Student: I want to understand which surface of the target this nanobody covers. The target is a HemN C-terminal domain-containing protein from Crenobacter: MPYFVDTLIAGQQRPDEATRLRRQKFTLALLEALDECAVHGMPATLFINACTPYGLRPPDAERFLAELTGQGLIAACEGTLKITLAGQHQRAQLAAHLS

The starting nanobody is: QVQLVESGGGLVQAGGSLRLSCAASGNVLPSGTVGWYRQTPGSQRELVATIRSSKRSEAGNTNYVDSVKGRFTISGDNAKNTVYLQMSSLKPEDTAVYYCNLKFKLYGIDSEADYWGQGTQVTVSS

Modelled complex:
């Protein structure tokens, strides 16, 4: 169940397990951070800048955020990210899965 | 771009009080751990106090260096996107430049980023 743009290229192929797990960890990290600041939200640039040293370059991070927005897990308004109800459910499922 | 601005420093006599403020551009302070550090000439910056907001606790989790416990109180006002350091019973050894810091972590990937203000001078005269 890849959400990253790079996974659209190979027909039946999917990312190897390490790549998929790492992307799940980025998703959980974002949703957990947004859960902590649900009332106020979080600037998207704060997430993007924090991810760059860990292998998610800014253009890839922007596509990642757009993908999560399109799936209804987060909302973006004027550069501020907030978690949705669907995002809260996905956060809980990922937390249980990755524990 | 995260910008932190300290205010409230100045000259005060020993035994007096000051309140430092740290205001942030954007709504960033609830996203991480906010700390006050202080530095004297020739020394490294030292931690004074931290606060981390939590959805479970309005007061947040606070921590203090031993030399200021009972005299300094760190608190936040999320509505004003501001964190405070209330300093009471000030001593000449509290004289320093005080800096606000925001540490932002994404715990699932162990990411950490630091943001610093420009600092505000506190001078405690005997």
């Amino acid at each position: 169940m890849p959400y990253f743009v790079d996974t659209l290229i190979a027909g039946q192929q999917r990312p190897d397990e390490a790549t998929r797990l790492r992307r799940q960890k980025f998703t959980l990290a974002l949703l957990e951070a947004l859960d902590e600041c649900a009332v106020h939200g979080m600037p998207a640039t704060l997430f993007i800048n924090a991810c760059t040293p860990y292998g998610l370059r800014p253009p890839d991070a922007e596509r990642f955020l757009a993908e999560l927005t399109g799936q209804g897990l987060i909302a973006a308004c004027e550069g501020t990210l907030k978690i949705t109800l669907a995002g809260q459910h996905q956060r809980a499922q990922l937390a249980a899965h990755l524990s | 771009q995260v910008q932190l601005v300290e205010s409230g420093g100045g000259l005060v006599q020993a035994g007096g009080s000051l309140r430092l403020s740290c205001a942030a551009s954007g709504n960033v302070l609830p996203s991480g751990t906010v700390g006050w550090y202080r530095q004297t000439p020739g020394s490294q910056r030292e931690l004074v106090a931290t606060i981390r907001s939590s959805k479970r606790s309005e007061a947040g989790n606070t921590n203090y260096v031993d030399s200021v416990k009972g005299r300094f109180t760190i608190s936040g006002d999320n509505a004003k996107n501001t964190v405070y350091l209330q300093m009471s019973s000030l001593k000449p050894e509290d004289t320093a430049v005080y800096y606000c810091n925001l540490k932002f972590k994404l715990y699932g990937i162990d990411s950490e980023a630091d943001y610093w203000g420009q600092g505000t001078q506190v001078t405690v005269s005997s």

Tutor: It covers a mostly helical face between target Lys25 and Tyr54, numbering each chain sequentially rather than by an antibody scheme. CDR3 lies over hydrophobic residues including Phe26, Met42, Leu46 and Phe47, CDR1 meets His40 and Pro43, and CDR2 reaches acidic Asp35. Every structure, gain and loss here is a computational estimate, not a measurement.

Student: What does the first step, Asn27Thr/Ser111Pro, do?

Tutor: It underperforms the start badly in silico, with no reliable pose. Originally, Asn27 in CDR1 and Ser111 in CDR3 hydrogen-bond to the target backbone at His40 and Ala50, respectively. Threonine's shorter reach or proline's lack of a donor may break those links.

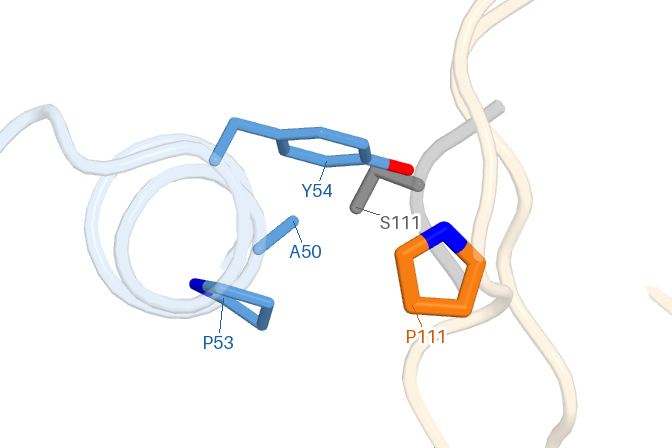
Ser111Pro near target Ala50 and Tyr54, with the old side chain gray, the new orange and target residues blue. Here and below, any dashes link polar atoms that lie close in one sampled model; a bond that most other predictions lack is treated as absent in the text.

Student: And Asn27Leu/Pro30Gly/Leu106Phe?

Tutor: That is a poorer predicted binder, and its placement is uncertain. Leucine cannot make Asn27's side-chain hydrogen bond, glycine removes the Pro30 ring that rests on target His40, and phenylalanine may crowd Leu106's spot against target Ala29, Phe47 and Ala50.

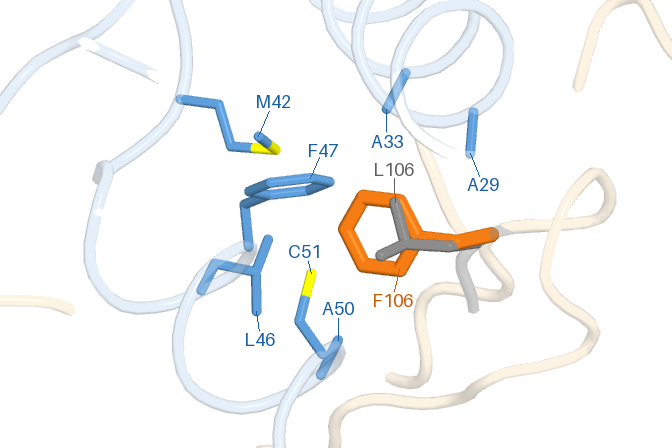
Leu106Phe beside target Ala29, Phe47 and Ala50.

Student: How does Ser53Arg/Asp110Tyr fare?

Tutor: It underperforms in silico and yields no trustworthy complex. Ser53 in CDR2 only grazes target Glu36, while Asp110 in CDR3 bonds to target Tyr54 through its own backbone. Tyrosine could make that bond too, so the contacts leave the loss unexplained.

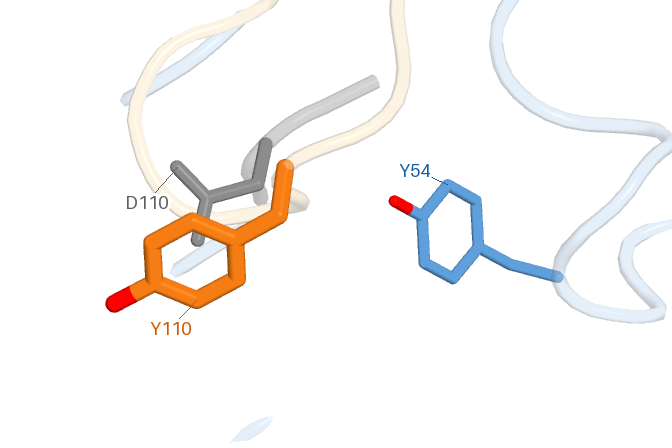
Asp110Tyr next to target Tyr54.

Student: What about Leu106Phe/Asp110Met?

Tutor: Again a poorer predicted binder, without a settled pose. Phenylalanine might be too bulky against target Phe47, or removing aspartate might reshape the loop near target Tyr54. The pair cannot separate these possibilities.

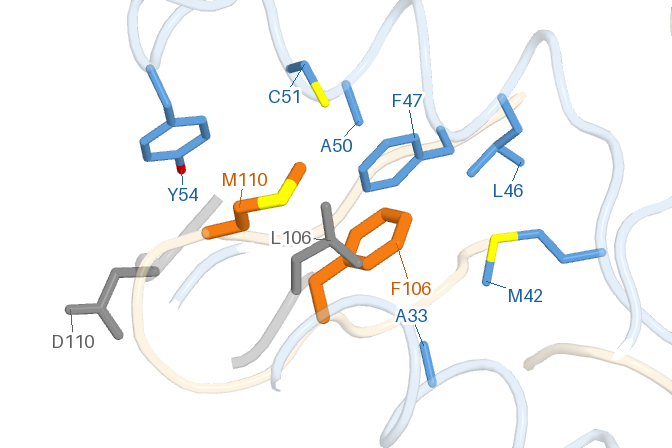
Leu106Phe/Asp110Met with target Phe47, Ala50 and Tyr54.

Student: Staying in CDR3, Gly108Leu/Ile109Val?

Tutor: It underperforms heavily in silico, and no dependable pose emerges. Gly108 skims target Lys25 and Ala29, and Ile109 lies against target Lys25 and Phe26. Leucine adds bulk and restricts the backbone, while valine shortens a hydrophobic contact; either could matter.

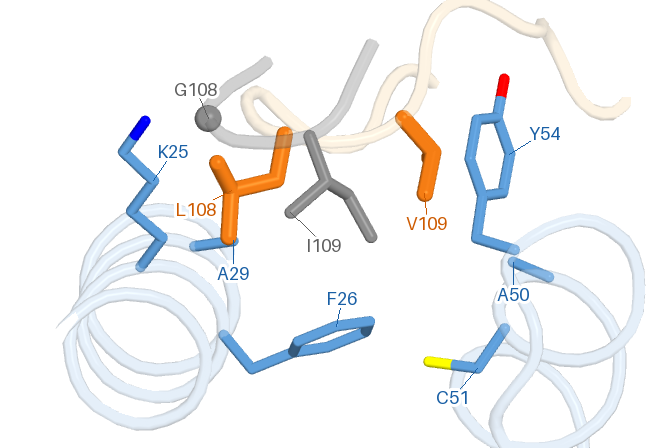
Gly108Leu/Ile109Val near target Lys25, Phe26 and Ala29.

Student: What happens with Lys55Arg/Gly108Val?

Tutor: It outperforms the start in silico and becomes the best design so far. Arg55 in CDR2 keeps lysine's salt bridge to target Asp35 and also leans on Glu36. Val108 nestles against target Lys25, Leu28 and Ala29. A broad cationic group plausibly suits the acidic patch, and a compact hydrophobe the helix, though their contributions are inseparable.

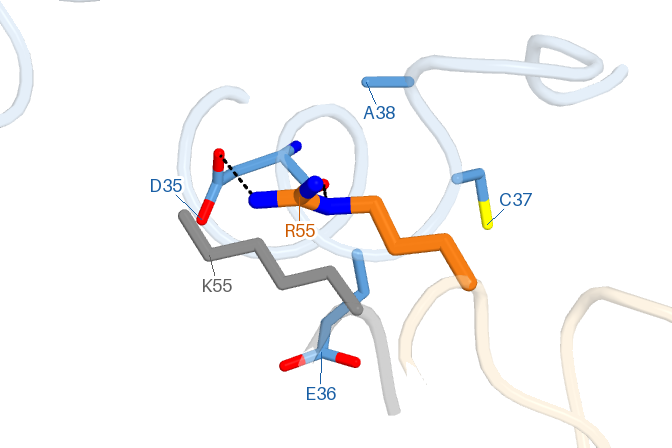
Lys55Arg beside target Asp35 and Glu36.

Student: Building on that, Ser31Ile/Val108Met?

Tutor: This is a poorer predicted binder. In CDR1, serine's light touch becomes isoleucine packing against target Glu36, Cys37, Met42 and Leu46, and Asn27 gains packing on target His40. Met108 keeps valine's partners. The contacts do not explain the drop, though crowding at 31 is possible.

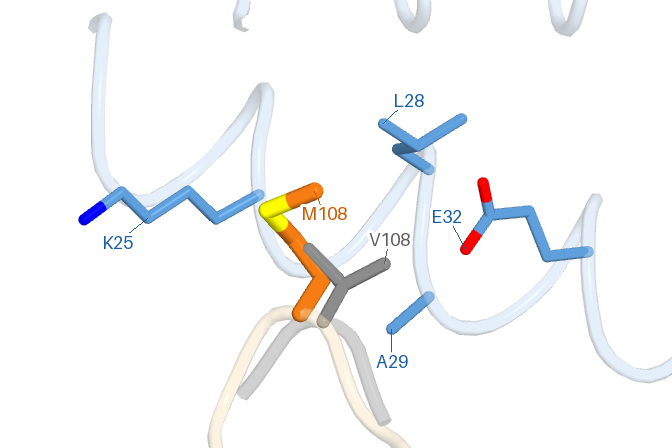
Val108Met against target Lys25, Leu28 and Ala29.

Student: And Phe104Tyr/Leu106Ala?

Tutor: It underperforms sharply in silico, with no credible placement. Phe104 in CDR3 normally sits against target Met42, Leu46 and Ala50, a greasy setting that may penalize a hydroxyl. Alanine probably leaves a gap where Leu106 meets target Phe47.

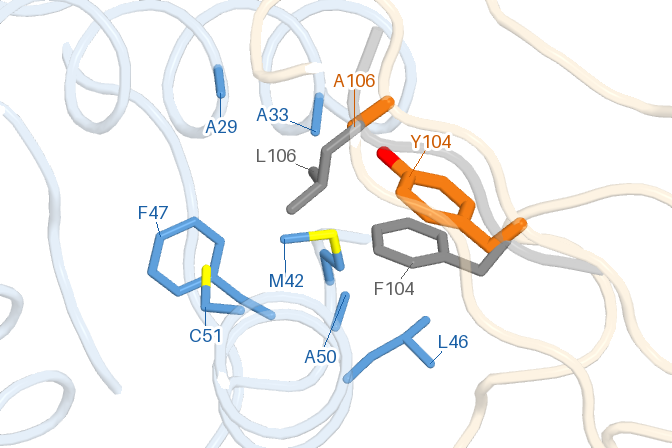
Phe104Tyr/Leu106Ala, overlaid on the earlier design's pose, near target Met42, Leu46 and Phe47.

Student: What comes of Val28Ala/Pro30Ser/Ser54Gly?

Tutor: A better predicted binder, so all three carry forward. Ala28 loosens valine's contact with target Pro43 and Leu46. Ser30 brushes target His40 and Gly41, where proline by now has no steady contact, and Gly54, like serine, grazes target Glu36. Framework Val2 gains target Leu46, while Ile109 loses target Ala29. Perhaps smaller, more flexible residues let the loops settle.

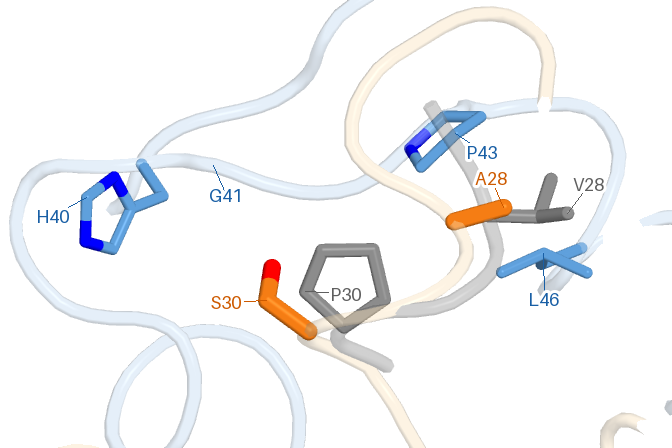
Val28Ala/Pro30Ser near target His40, Gly41, Pro43 and Leu46.

Student: Back in CDR3, Leu102Met/Ile109Phe?

Tutor: A much poorer predicted binder. Position 102 still hardly reaches target Leu46. Phe109 adds target Lys25 and Ala29 to isoleucine's Phe26 and Tyr54, but binder Asp110 and Ser111 lose their hydrogen bonds to target Tyr54 and Ala50. The ring may push the loop out of position.

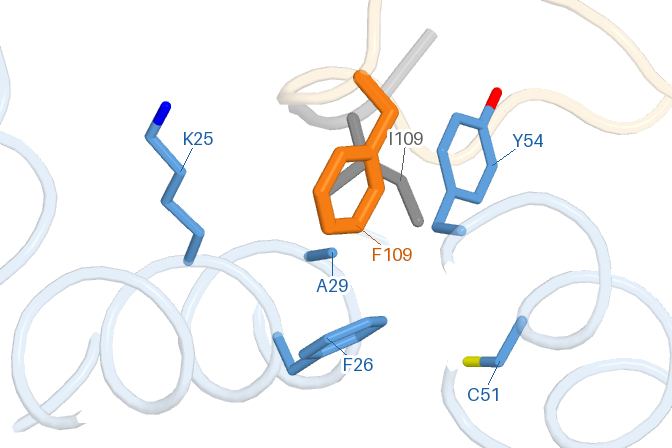
Ile109Phe among target Lys25, Phe26, Ala29 and Tyr54.

Student: How about Ser30Arg/Ser31His?

Tutor: It underperforms by a wide margin in silico. Where the serines touch lightly, Arg30 presses on target His40, and His31 meets target Cys37, Met42, Pro43 and Leu46 and bonds to Gly41's backbone. Yet Arg55's salt bridge disappears, as does framework Asn78's contact with target His40, suggesting that the bulk shifts the nanobody.

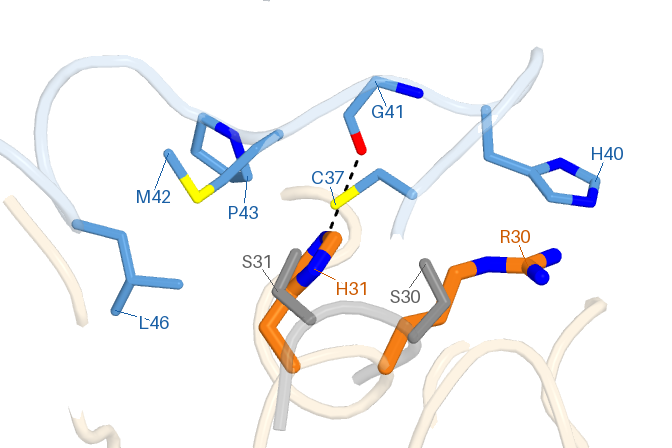
Ser30Arg/Ser31His along target Cys37, His40, Gly41 and Met42.

Student: And Ser31Ala/Ala113Tyr?

Tutor: That outperforms the best design so far in silico and replaces it. Ala31 sits against target Met42, which serine only skims. Tyr113 in CDR3 reaches target Asn49 and Ala50, where alanine has no steady contact. Binder Val2 and Ala28 also gain target Pro43, and Phe104 gains target Ala33. A small nonpolar group and a longer ring probably improve the fit together.

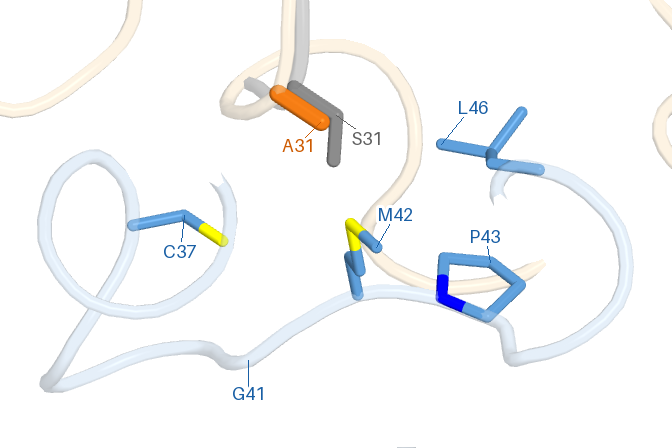
Ser31Ala beside target Cys37, Met42 and Leu46.

Student: From there, Ser30Glu/Ala31Thr/Arg56Ser?

Tutor: It is a far poorer predicted binder. Glu30 hydrogen-bonds to target His40 and Thr31 adds target Cys37 and Leu46, but Ser56 gives up arginine's contact with target Glu36. Arg55's salt bridge and Asn78's packing vanish again. Crowding in CDR1, or less positive charge near the acidic patch, could be responsible.

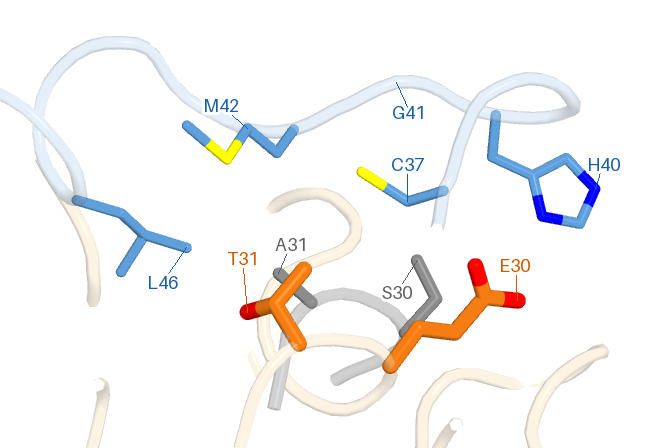
Ser30Glu/Ala31Thr near target Cys37, His40 and Met42.

Student: What does Asn27Thr/Tyr113Trp give?

Tutor: It underperforms severely in silico, leaving the pose unresolved. Threonine may not reproduce Asn27's bonding and packing at target His40, and tryptophan may be too wide for Tyr113's place on target Asn49 and Ala50.

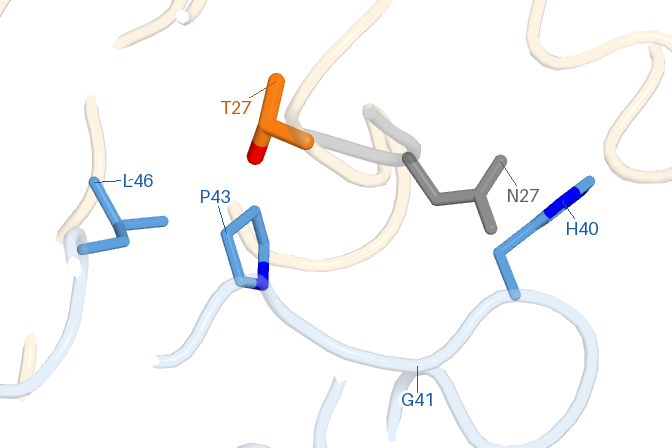
Asn27Thr beside target His40, Gly41 and Pro43.

Student: And Asn27Thr/Arg55Tyr/Phe104Leu?

Tutor: A much poorer predicted binder, with no convincing complex. Besides changing Asn27, it removes the charge that pairs with target Asp35 and the ring spanning target Ala33, Met42, Leu46 and Ala50. Every Asn27 replacement accompanies a predicted loss, but never as a lone substitution.

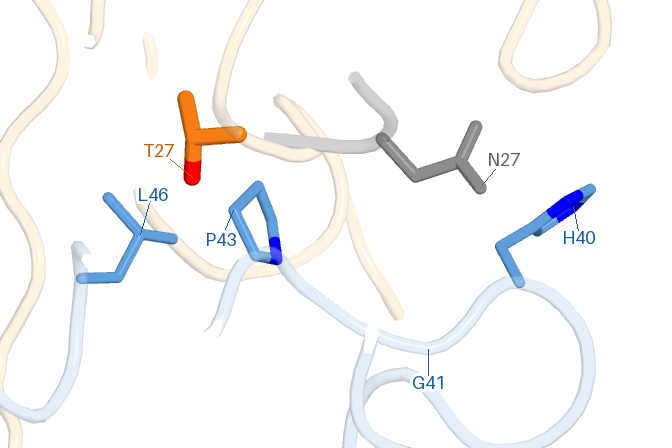
Asn27Thr, overlaid on the earlier design's pose, near target His40 and Pro43.

Student: How does Ser30Thr/Phe104Arg do?

Tutor: In silico it underperforms greatly and cannot be placed reliably. Ser30 is only a light contact near target His40, so the likelier cause is putting a charge into Phe104's hydrophobic seat.

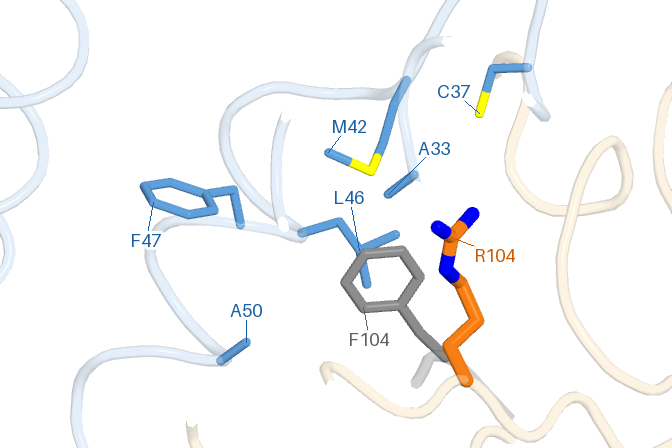
Phe104Arg among target Ala33, Met42, Leu46 and Ala50.

Student: What about Val108Tyr/Ser111Ala/Tyr113Pro?

Tutor: That is a far poorer predicted binder. Tyr108 trades target Lys25 for Glu32. Ala111 still touches target Tyr54 but loses serine's bond to the Ala50 backbone, and Pro113 keeps target Ala50 without Asn49. Binder Leu106 and Ile109 also shed contacts, suggesting a looser CDR3.

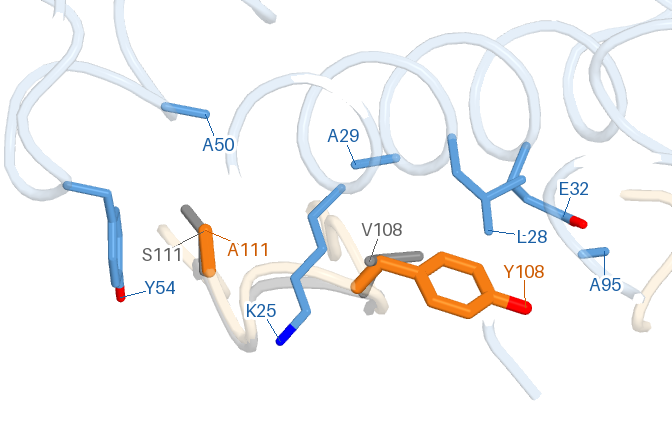
Val108Tyr/Ser111Ala with target Leu28, Glu32, Ala50 and Tyr54.

Student: And Arg52Lys/Tyr107Lys/Val108Leu?

Tutor: It underperforms in silico. Lys107, replacing a tyrosine without steady contacts, forms a salt bridge to target Glu36, but Lys52 and Arg56 lose touch with that residue. Leu108 keeps target Leu28 and Ala29 and drops Lys25. The new bridge may merely displace existing contacts.

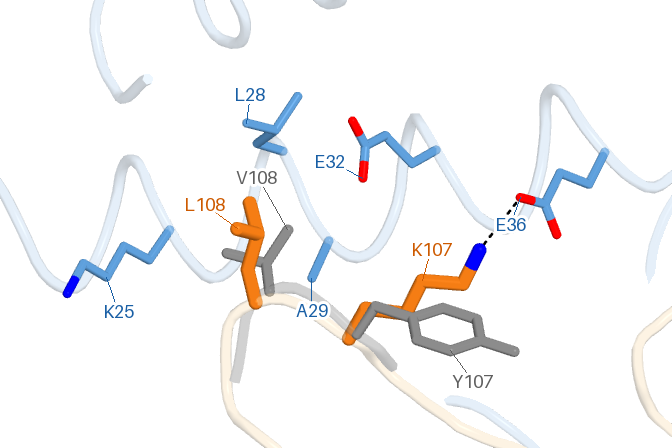
Tyr107Lys/Val108Leu near target Lys25, Leu28, Ala29 and Glu36.

Student: Which design is best overall?

Tutor: The one carrying Val28Ala/Pro30Ser/Ser31Ala/Ser54Gly/Lys55Arg/Gly108Val/Ala113Tyr. It is a far better predicted binder than the start, with a confidently modelled interface: QVQLVESGGGLVQAGGSLRLSCAASGNALSAGTVGWYRQTPGSQRELVATIRSGRRSEAGNTNYVDSVKGRFTISGDNAKNTVYLQMSSLKPEDTAVYYCNLKFKLYVIDSEYDYWGQGTQVTVSS

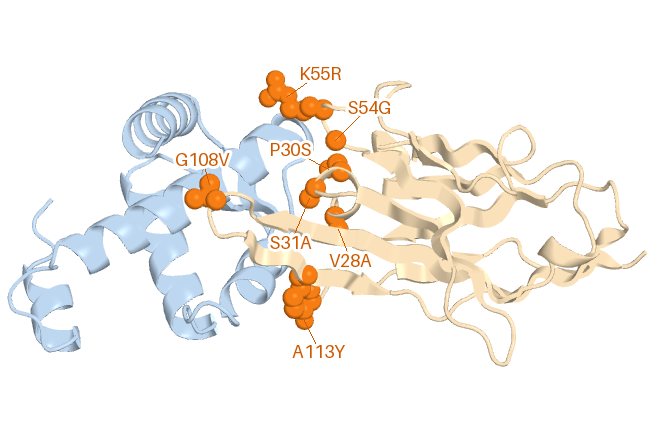
The whole final complex, with the target pale blue, the binder pale orange and side chains differing from the start as orange spheres.

Student: So what does this target want from a binder?

Tutor: The predictions favor a hydrophobic CDR3: Phe104 against target Met42 and Leu46, Leu106 against Phe47, compact Val108 against Leu28 and Ala29, Ile109 against Phe26, and Tyr113 over Asn49 and Ala50. Around it, they favor hydrogen bonds from Asn27 and Ser111 to the target backbone, and from Asp110's backbone to target Tyr54. Arginines at binder positions 55 and 56 suit target Asp35 and Glu36, while 28, 30 and 31 do best small.

Since the substitutions come in groups, each preference is an inference. The predictions argue against polar groups at 104, resizing 106 or 109, and bulk at 31 or 108. Above all, they disfavor new contacts that cost the existing hydrogen bonds or the salt bridge to target Asp35.